# Reshaping a minibinder against a Chloroflexota 4Fe-4S dicluster protein

The surface covered by the binder consisted of two helical stretches and their flanking loops, with aliphatic side chains and cysteines lying among charged residues. It belongs to a 4Fe-4S dicluster domain-containing protein from a Chloroflexota bacterium, and the sequence used may be just one domain of it.

Target: MKLIEISQSTCVGCRLCMEICSLVKEGECSATKARIRIFRDEEFGNNLVSLCIQCAEVYCIKSCRDNALTRHPETGAVLLDENLCTGCKACVTACPVGGISYHEEKGIIVKCDLCGGDPECVKVCSRGAITLKDTNFDSPDRRLFMRETGKLVRKLTNKKYQGKPVSEVIGIPGG

Starting binder, 63 residues: GKKILKILKDIIKKADPEDRKKIEKLANRLFKRNEYYVGDDKFMKNILIIIIKFLEKRRKKRQ

Predicted structure:
Amino acid sequence: MKLIEISQSTCVGCRLCMEICSLVKEGECSATKARIRIFRDEEFGNNLVSLCIQCAEVYCIKSCRDNALTRHPETGAVLLDENLCTGCKACVTACPVGGISYHEEKGIIVKCDLCGGDPECVKVCSRGAITLKDTNFDSPDRRLFMRETGKLVRKLTNKKYQGKPVSEVIGIPGG
Amino acid sequence: GKKILKILKDIIKKADPEDRKKIEKLANRLFKRNEYYVGDDKFMKNILIIIIKFLEKRRKKRQ
């Protein structure tokens, strides 16, 4: 099956992926509505790509008490059933890479769904930092992405979400 | 890069007047944020893709 793979060191921070993602998912170009988020991290001197990669660990599925998250058998995407989601945010906390967000207006969570198997973010990544590859859920590169990105996001969870933007917690300069 | 800018200007010129300001804001943000990559043809083509899709979404909303 074809899944998104991310090279953090290849990303140049152009953020075109955020623009197209929010455009196709929400009808407008908005950083807060994109399922993919790009952060600059001065500690590492690199950009940090935060996105659900449809991982093998599926901590989101394991944490969901409403059984609202299931893997699509054809695309491999973990999909939300909006009718079952109560908005409890357990999966937001459980995702180690910050791949799940809360949608205040809908009262549910939102996440990458691979655009039905044809991700738009891949199409606008001129550097090849975001690619669609024929792979499996559990590869060394995918496990490494989950672990290393998870370290940065864990800094945020140690401080709790209250009152702090993600960029301040993980050392990415504001604005 | 100059050919793609010419195409973008033509697209803006042919857009509905109510969308023209929104497209100009989007394009300016994309170019200002990424001024060091403006000479890269792949990058410029991807900006065009985003702007064309934005126009398609705007047209569908009005229909």
């Amino acid at each position: 099956m074809k899944l998104i793979e991310i090279s953090q060191s290849t990303c140049v921070g152009c953020r075109l992926c955020m623009e197209i993602c929010s455009l196709v998912k929400e009808g407008e170009c908005s950083a807060t509505k994109a399922r993919i988020r790009i952060f600059r991290d001065e500690e590492f001197g690199n950009n940090l790509v935060s996105l659900c990669i449809q991982c093998a660990e599926v901590y989101c599925i394991k944490s969901c008490r409403d059984n609202a998250l299931t893997r699509h058998p054809e695309t491999g995407a973990v999909l939300l059933d909006e009718n079952l989601c109560t908005g409890c945010k357990a999966c937001v906390t459980a995702c180690p890479v910050g791949g799940i967000s809360y949608h205040e207006e809908k009262g549910i969570i939102v996440k990458c769904d691979l655009c039905g198997g044809d991700p738009e973010c891949v199409k606008v990544c001129s550097r090849g930092a975001i690619t669609l590859k024929d792979t499996n859920f559990d590869s060394p590169d995918r496990r490494l992405f989950m672990r290393e990105t998870g370290k940065l996001v864990r800094k945020l969870t140690n401080k709790k979400y209250q009152g702090k933007p993600v960029s301040e917690v993980i050392g990415i300069p504001g604005g | 890069g100059k050919k793609i800018l010419k195409i973008l200007k033509d697209i803006i010129k042919k857009a509905d007047p109510e969308d023209r300001k929104k497209i100009e804001k989007l394009a300016n943000r994309l170019f200002k944020r990424n001024e060091y990559y403006v000479g890269d043809d792949k990058f410029m083509k991807n900006i065009l893709i985003i702007i064309i899709k934005f126009l398609e979404k705007r047209r569908k909303k009005r229909q």

All structures here were computed, and every statement about binding rests on a prediction of the interface, not on a measurement.

The binder engaged the target through helix 2, helix 3 and the loop between them. Substitutions always refer to the binder, and each variant was compared with its parent, the best design up to that point.

## 1. R33Q, D40N, K42E

With R33->Q, D40->N and K42->E, predicted binding was essentially unchanged. The neutral amides gave up salt bridges from helix 2 to target E19 and from the loop to target R127, while E42 settled against target S126. Either those bridges were worth little or the substitutions offset one another.

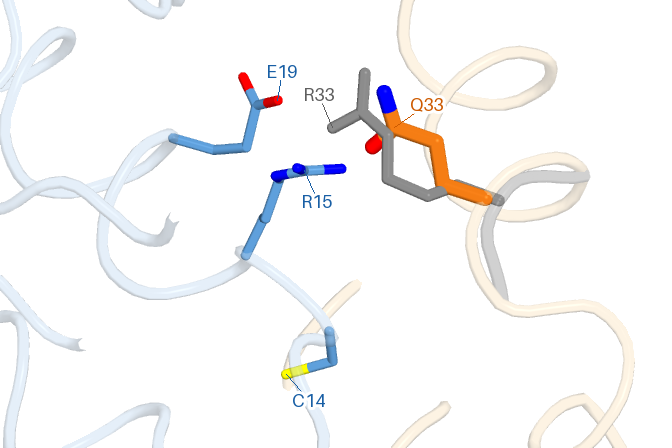
R33Q near target C14, R15 and E19, with the old side chain gray, the new one orange and target residues blue, as in all close-ups. In every panel, a dashed line is a polar contact in that particular model; a bond that most other predictions lack is treated as absent in the text.

## 2. Y37L

The loop substitution Y37->L outperformed the parent in silico and was carried forward. Tyrosine had rested against target V12 and R127, whereas leucine only grazed the area. Neighbouring binder Y36 gained a hydrogen bond to the target V12 backbone, so the smaller residue may have let the loop seat better, although binder K53 lost its salt bridge to target E120.

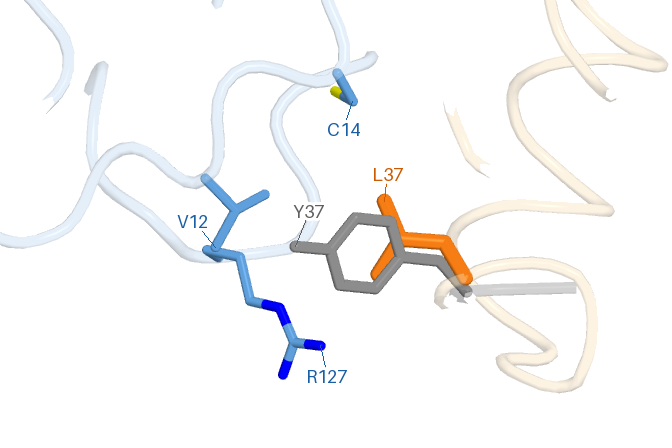
Y37L with target V12, C14 and R127.

## 3. I49R

I49->R in helix 3 left predicted binding about where it was. Isoleucine had made no consistent contact, and the longer arginine reached target K123. Binder K53 also recovered its bridge to E120, but these additions brought no clear benefit, and the parent stayed.

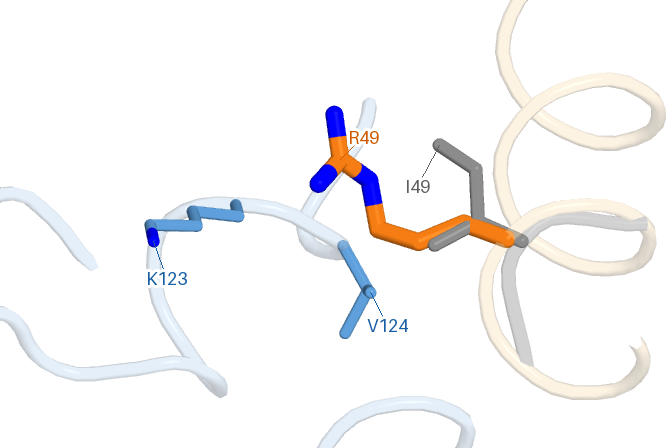
I49R beside target K123 and V124.

## 4. N34M, K42Y, K57I

Combining N34->M, K42->Y and K57->I made predicted binding far weaker. Methionine, lacking asparagine's amide, lost both the hydrogen bond to the target C14 backbone and the contact with that residue. Binder Y36 also let go of target V12. Y42 and I57 kept their predecessors' contacts with target S126 and L23, so I suspect the loop most, though nothing isolated it.

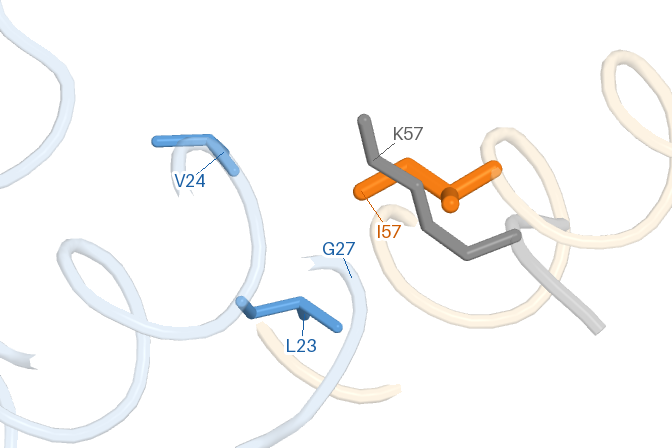
K57I with target L23, V24 and G27.

## 5. N46G

N46->G improved predicted binding and became part of the parent. Asparagine had touched target V124 and hydrogen-bonded to its backbone, both of which glycine largely gave up. However, binder I49 and K57 now met target V124 and V24 respectively, and K53 bridged to E120 again. Removing the side chain probably let helix 3 settle more snugly, outweighing glycine's usual cost in a helix.

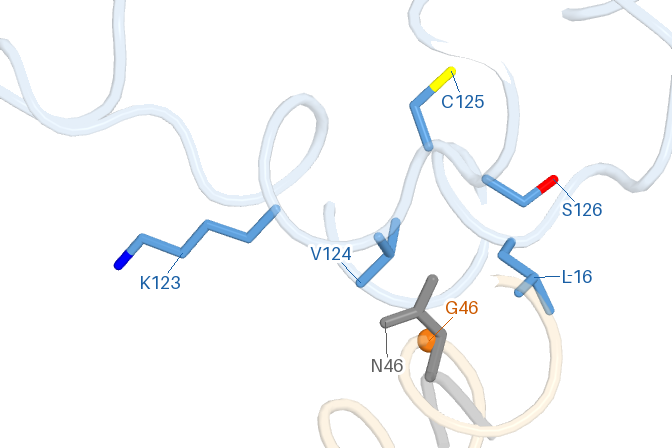
N46G among target L16, K123, V124, C125 and S126.

## 6. I49R

On the glycine-containing parent, I49->R neither outperformed nor underperformed in silico and was not kept. Arginine preserved isoleucine's contacts with target K123 and V124 and added a salt bridge to E120. It also brought its positive charge close to K123, which may have cancelled the gain.

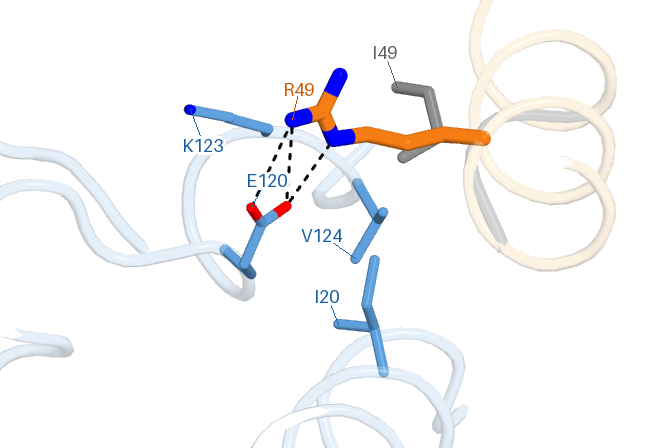
I49R with target I20, E120, K123 and V124.

## 7. K22P, I49R, K57V

The variant carrying K22->P, I49->R and K57->V was more likely to bind, by the model, and became the parent. Position 22 in helix 2 stayed clear of the target, and R49 behaved as in variant 6. Valine kept lysine's contact with target L23 and exchanged V24 for G27, while binder K61 gained a hydrogen bond to the G27 backbone.

Since R49 alone had been neutral, this new hold at the end of helix 3 is an attractive explanation, but the proline or the combination could also have mattered.

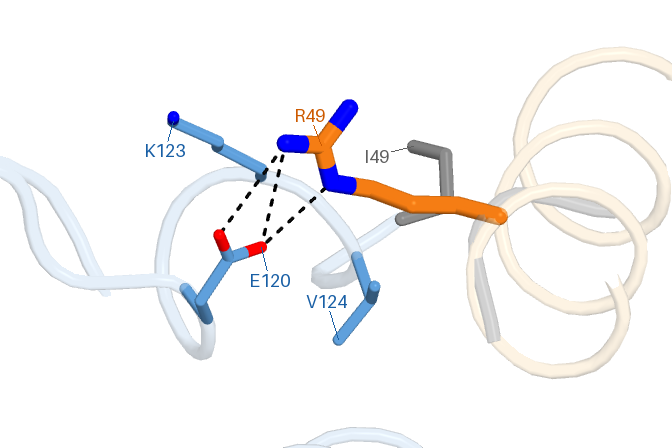
I49R facing target E120, K123 and V124.

## 8. L26N, L30H, K42H

Predicted binding was reduced by L26->N, L30->H and K42->H together. In helix 2, asparagine retained little of leucine's contact with target C29, and H30 put a more polar ring where leucine had met target L16 and E19. H42 added a hydrogen bond to target S126, which apparently could not make up for the loss of hydrophobic character.

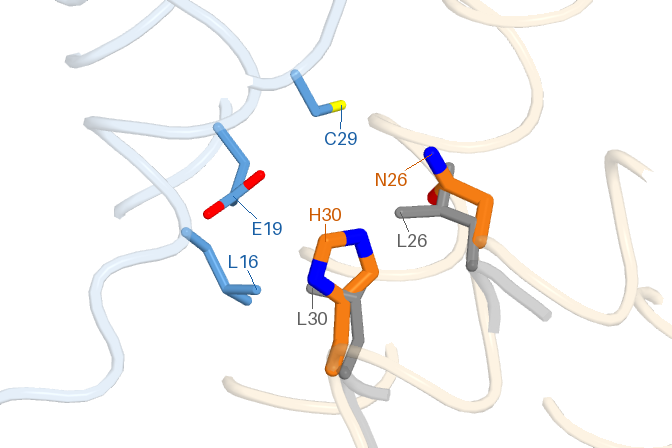
L30H and L26N with target L16, E19 and C29.

## 9. R29N, N34Q, V57I

R29->N, N34->Q and V57->I underperformed in silico. The short, neutral N29 lost the salt bridge to target E19, and the longer Q34 moved its hydrogen bond from the backbone of target C14 to that of G13. I57 still touched target L23, but both it and binder K61 lost G27. Any of these changes could have contributed.

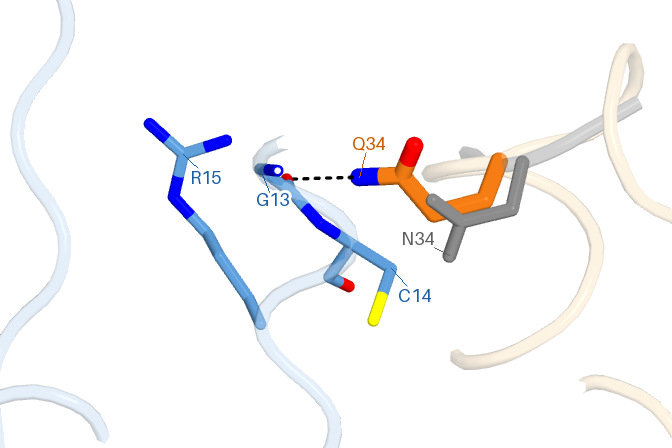
N34Q near target G13, C14 and R15.

## 10. I47V

Trimming helix 3 with I47->V made no real difference to predicted binding, and the parent was retained. Valine touched target L16 as isoleucine had, so the extra carbon seemed dispensable.

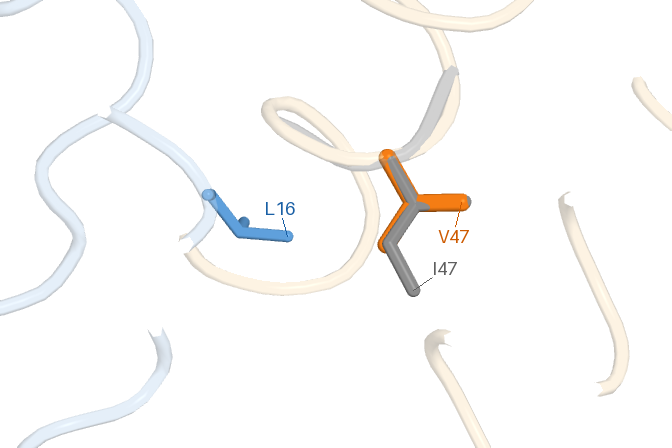
I47V against target L16.

## 11. F43Q

Predicted binding was weaker with F43->Q. The ring, early in helix 3, had covered target C14 and L16; glutamine left both and hydrogen-bonded to target S126. Binder N34 and Y36 also lost their hydrogen bonds to the target backbone, and L30 lost target L16. Phenylalanine therefore seemed both to bury a hydrophobic patch and to brace the adjacent loop.

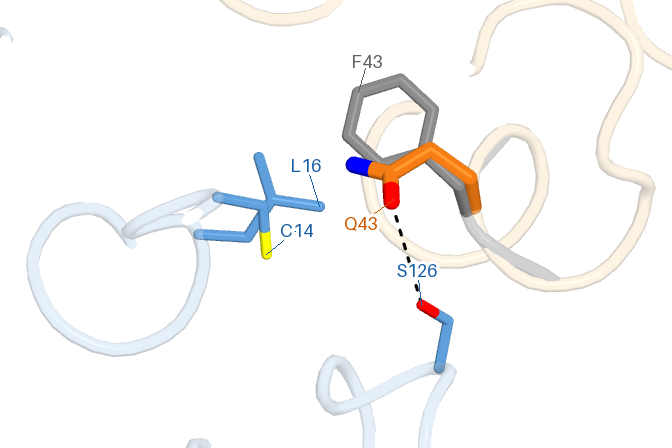
F43Q with target C14, L16 and S126.

## 12. K53L

K53->L in helix 3 was about as likely to bind as the parent, by the model, and was not adopted. Lysine's long chain had lain across target I20, L23 and V24, while leucine reached only I20. Its charge, which formed no salt bridge in this parent, appeared unnecessary.

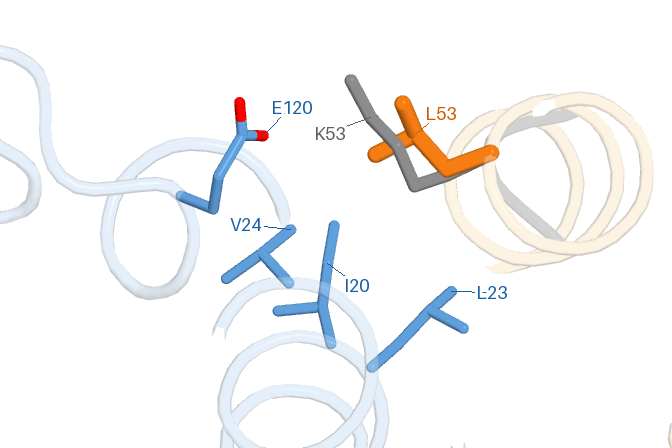
K53L beside target I20, L23, V24 and E120.

## 13. L26H, I47V, K61P

L26->H, I47->V and K61->P sharply reduced predicted binding. Proline lost lysine's contact and hydrogen bond with target G27 and may have disturbed the end of helix 3. Histidine still touched target C29, though with a more polar side chain than leucine. V47 kept target L16 and had been harmless alone, which points toward the other two substitutions.

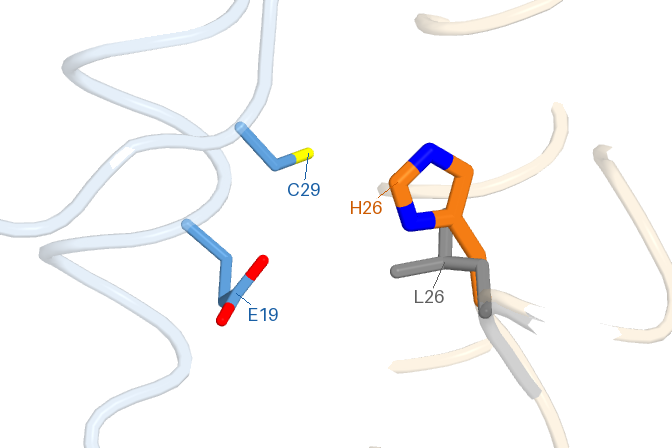
L26H with target E19 and C29.

## 14. I4L

Predicted binding was unchanged by I4->L, so the parent stood. Neither isomer at this helix 1 position made a lasting contact with the target.

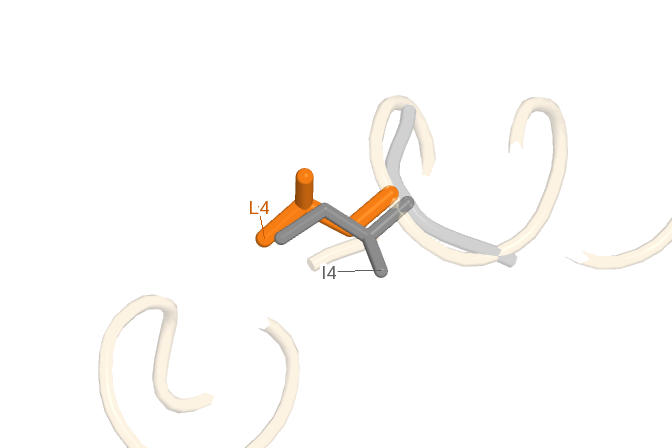
I4L, with no target residue near enough to draw.

## 15. I50W, K53F, V57F

The aromatic set I50->W, K53->F and V57->F underperformed in silico by a wide margin. Where isoleucine had met target L16 and I20, tryptophan spread as far as C29 and V124 and hydrogen-bonded to the L16 backbone. F53 added target E120 to lysine's contacts, but F57 lost G27, and binder R49 lost its bridge to E120. The bulky rings probably crowded the helix 3 face, so wider contact did not mean a better fit.

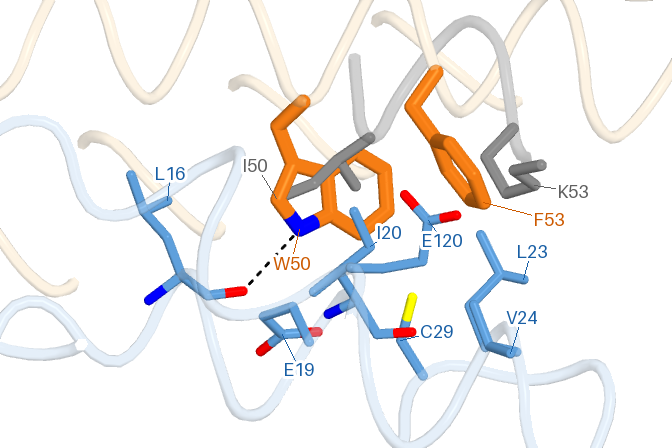
I50W and K53F over target L16, E19, I20, L23, V24, C29 and E120.

## 16. D16A

D16->A left predicted binding much the same and was set aside. This binder loop position did not engage the target with or without its charge.

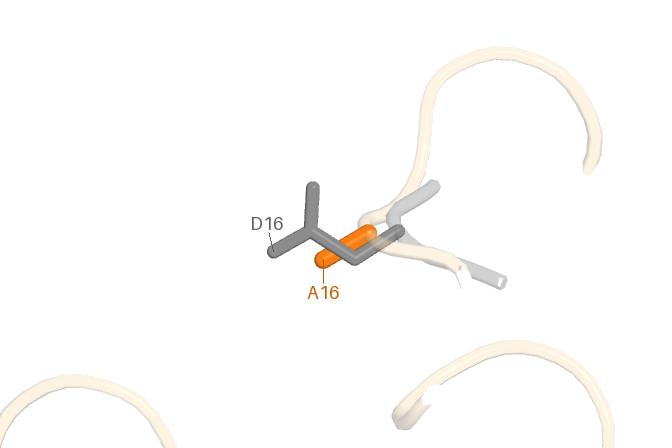
D16A, with no target residue within drawing range.

## 17. L37F, F43T, K53H

With L37->F, F43->T and K53->H, the binder was less likely to bind, by the model. F37 leaned on target V12 more than leucine had, and H53 kept lysine's contacts. T43 traded target C14 and L16 for a hydrogen bond to S126, and binder Y36 lost its bond to V12. The resemblance to variant 11 implicates position 43, although the restored ring at 37 may share the blame.

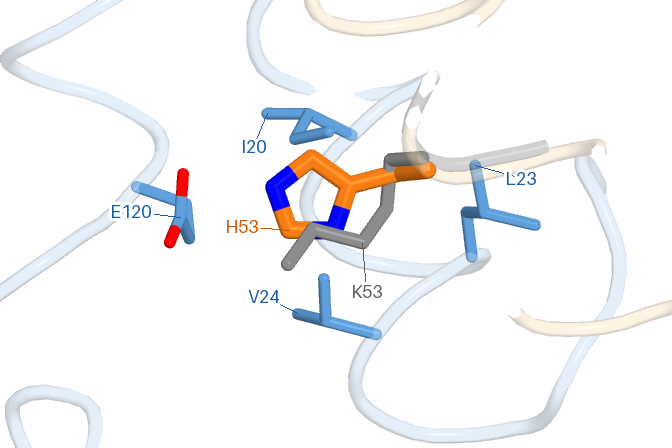
K53H with target I20, L23, V24 and E120.

## 18. L30I

L30->I in helix 2 performed on a par with the parent in silico and was not retained. Isoleucine, similar in size and hydrophobicity, preserved the contacts with target L16 and E19.

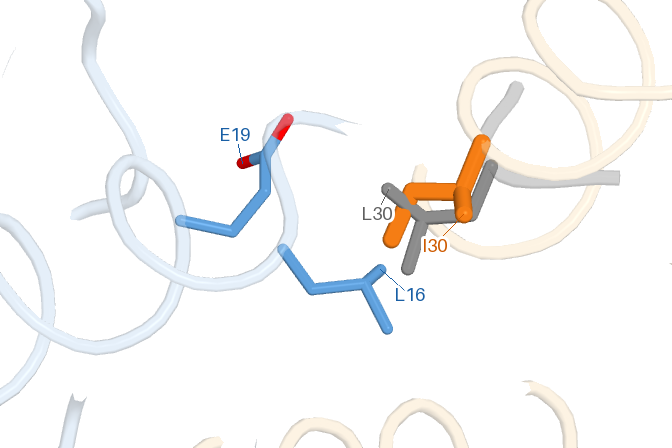
L30I against target L16 and E19.

## What the target favors

The best design overall was variant 7, carrying K22->P, Y37->L, N46->G, I49->R and K57->V. Its predicted binding was far stronger than that of the starting binder, and its interface was modelled with confidence.

Final binder: GKKILKILKDIIKKADPEDRKPIEKLANRLFKRNEYLVGDDKFMKGILRIIIKFLEVRRKKRQ

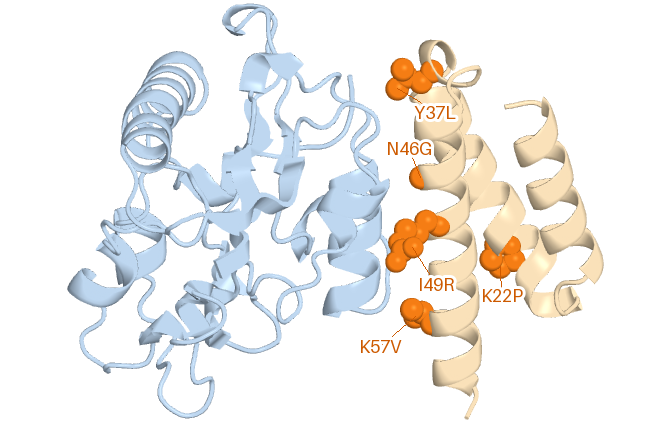
The final complex, with the target pale blue, the binder pale orange and side chains that differ from the start as orange spheres.

The predictions favored hydrophobic cover for target C14, L16, I20, L23 and C29, supplied by binder L26, L30, F43, I47, I50, F54 and V57. F43 had the clearest support, while positions 30 and 47 accepted similar aliphatic residues and 53 tolerated leucine. Less bulk was preferred at 37 and 46, where leucine and glycine each helped alone.

Around this core, the favored design hydrogen-bonded to the target backbone, from N34 to C14, Y36 to V12 and K61 to G27, though none of these was tested in isolation. Salt bridges were less persuasive: those from binder R33 and D40 were lost together without net cost, R49's brought no gain alone, and R29's was removed only alongside other changes.

The predictions argued chiefly against a polar residue at 43. More tentatively, since the substitutions came in groups, they disfavored polar residues at 26 and 30, replacing N34, proline at 61, and large rings together at 50, 53 and 57.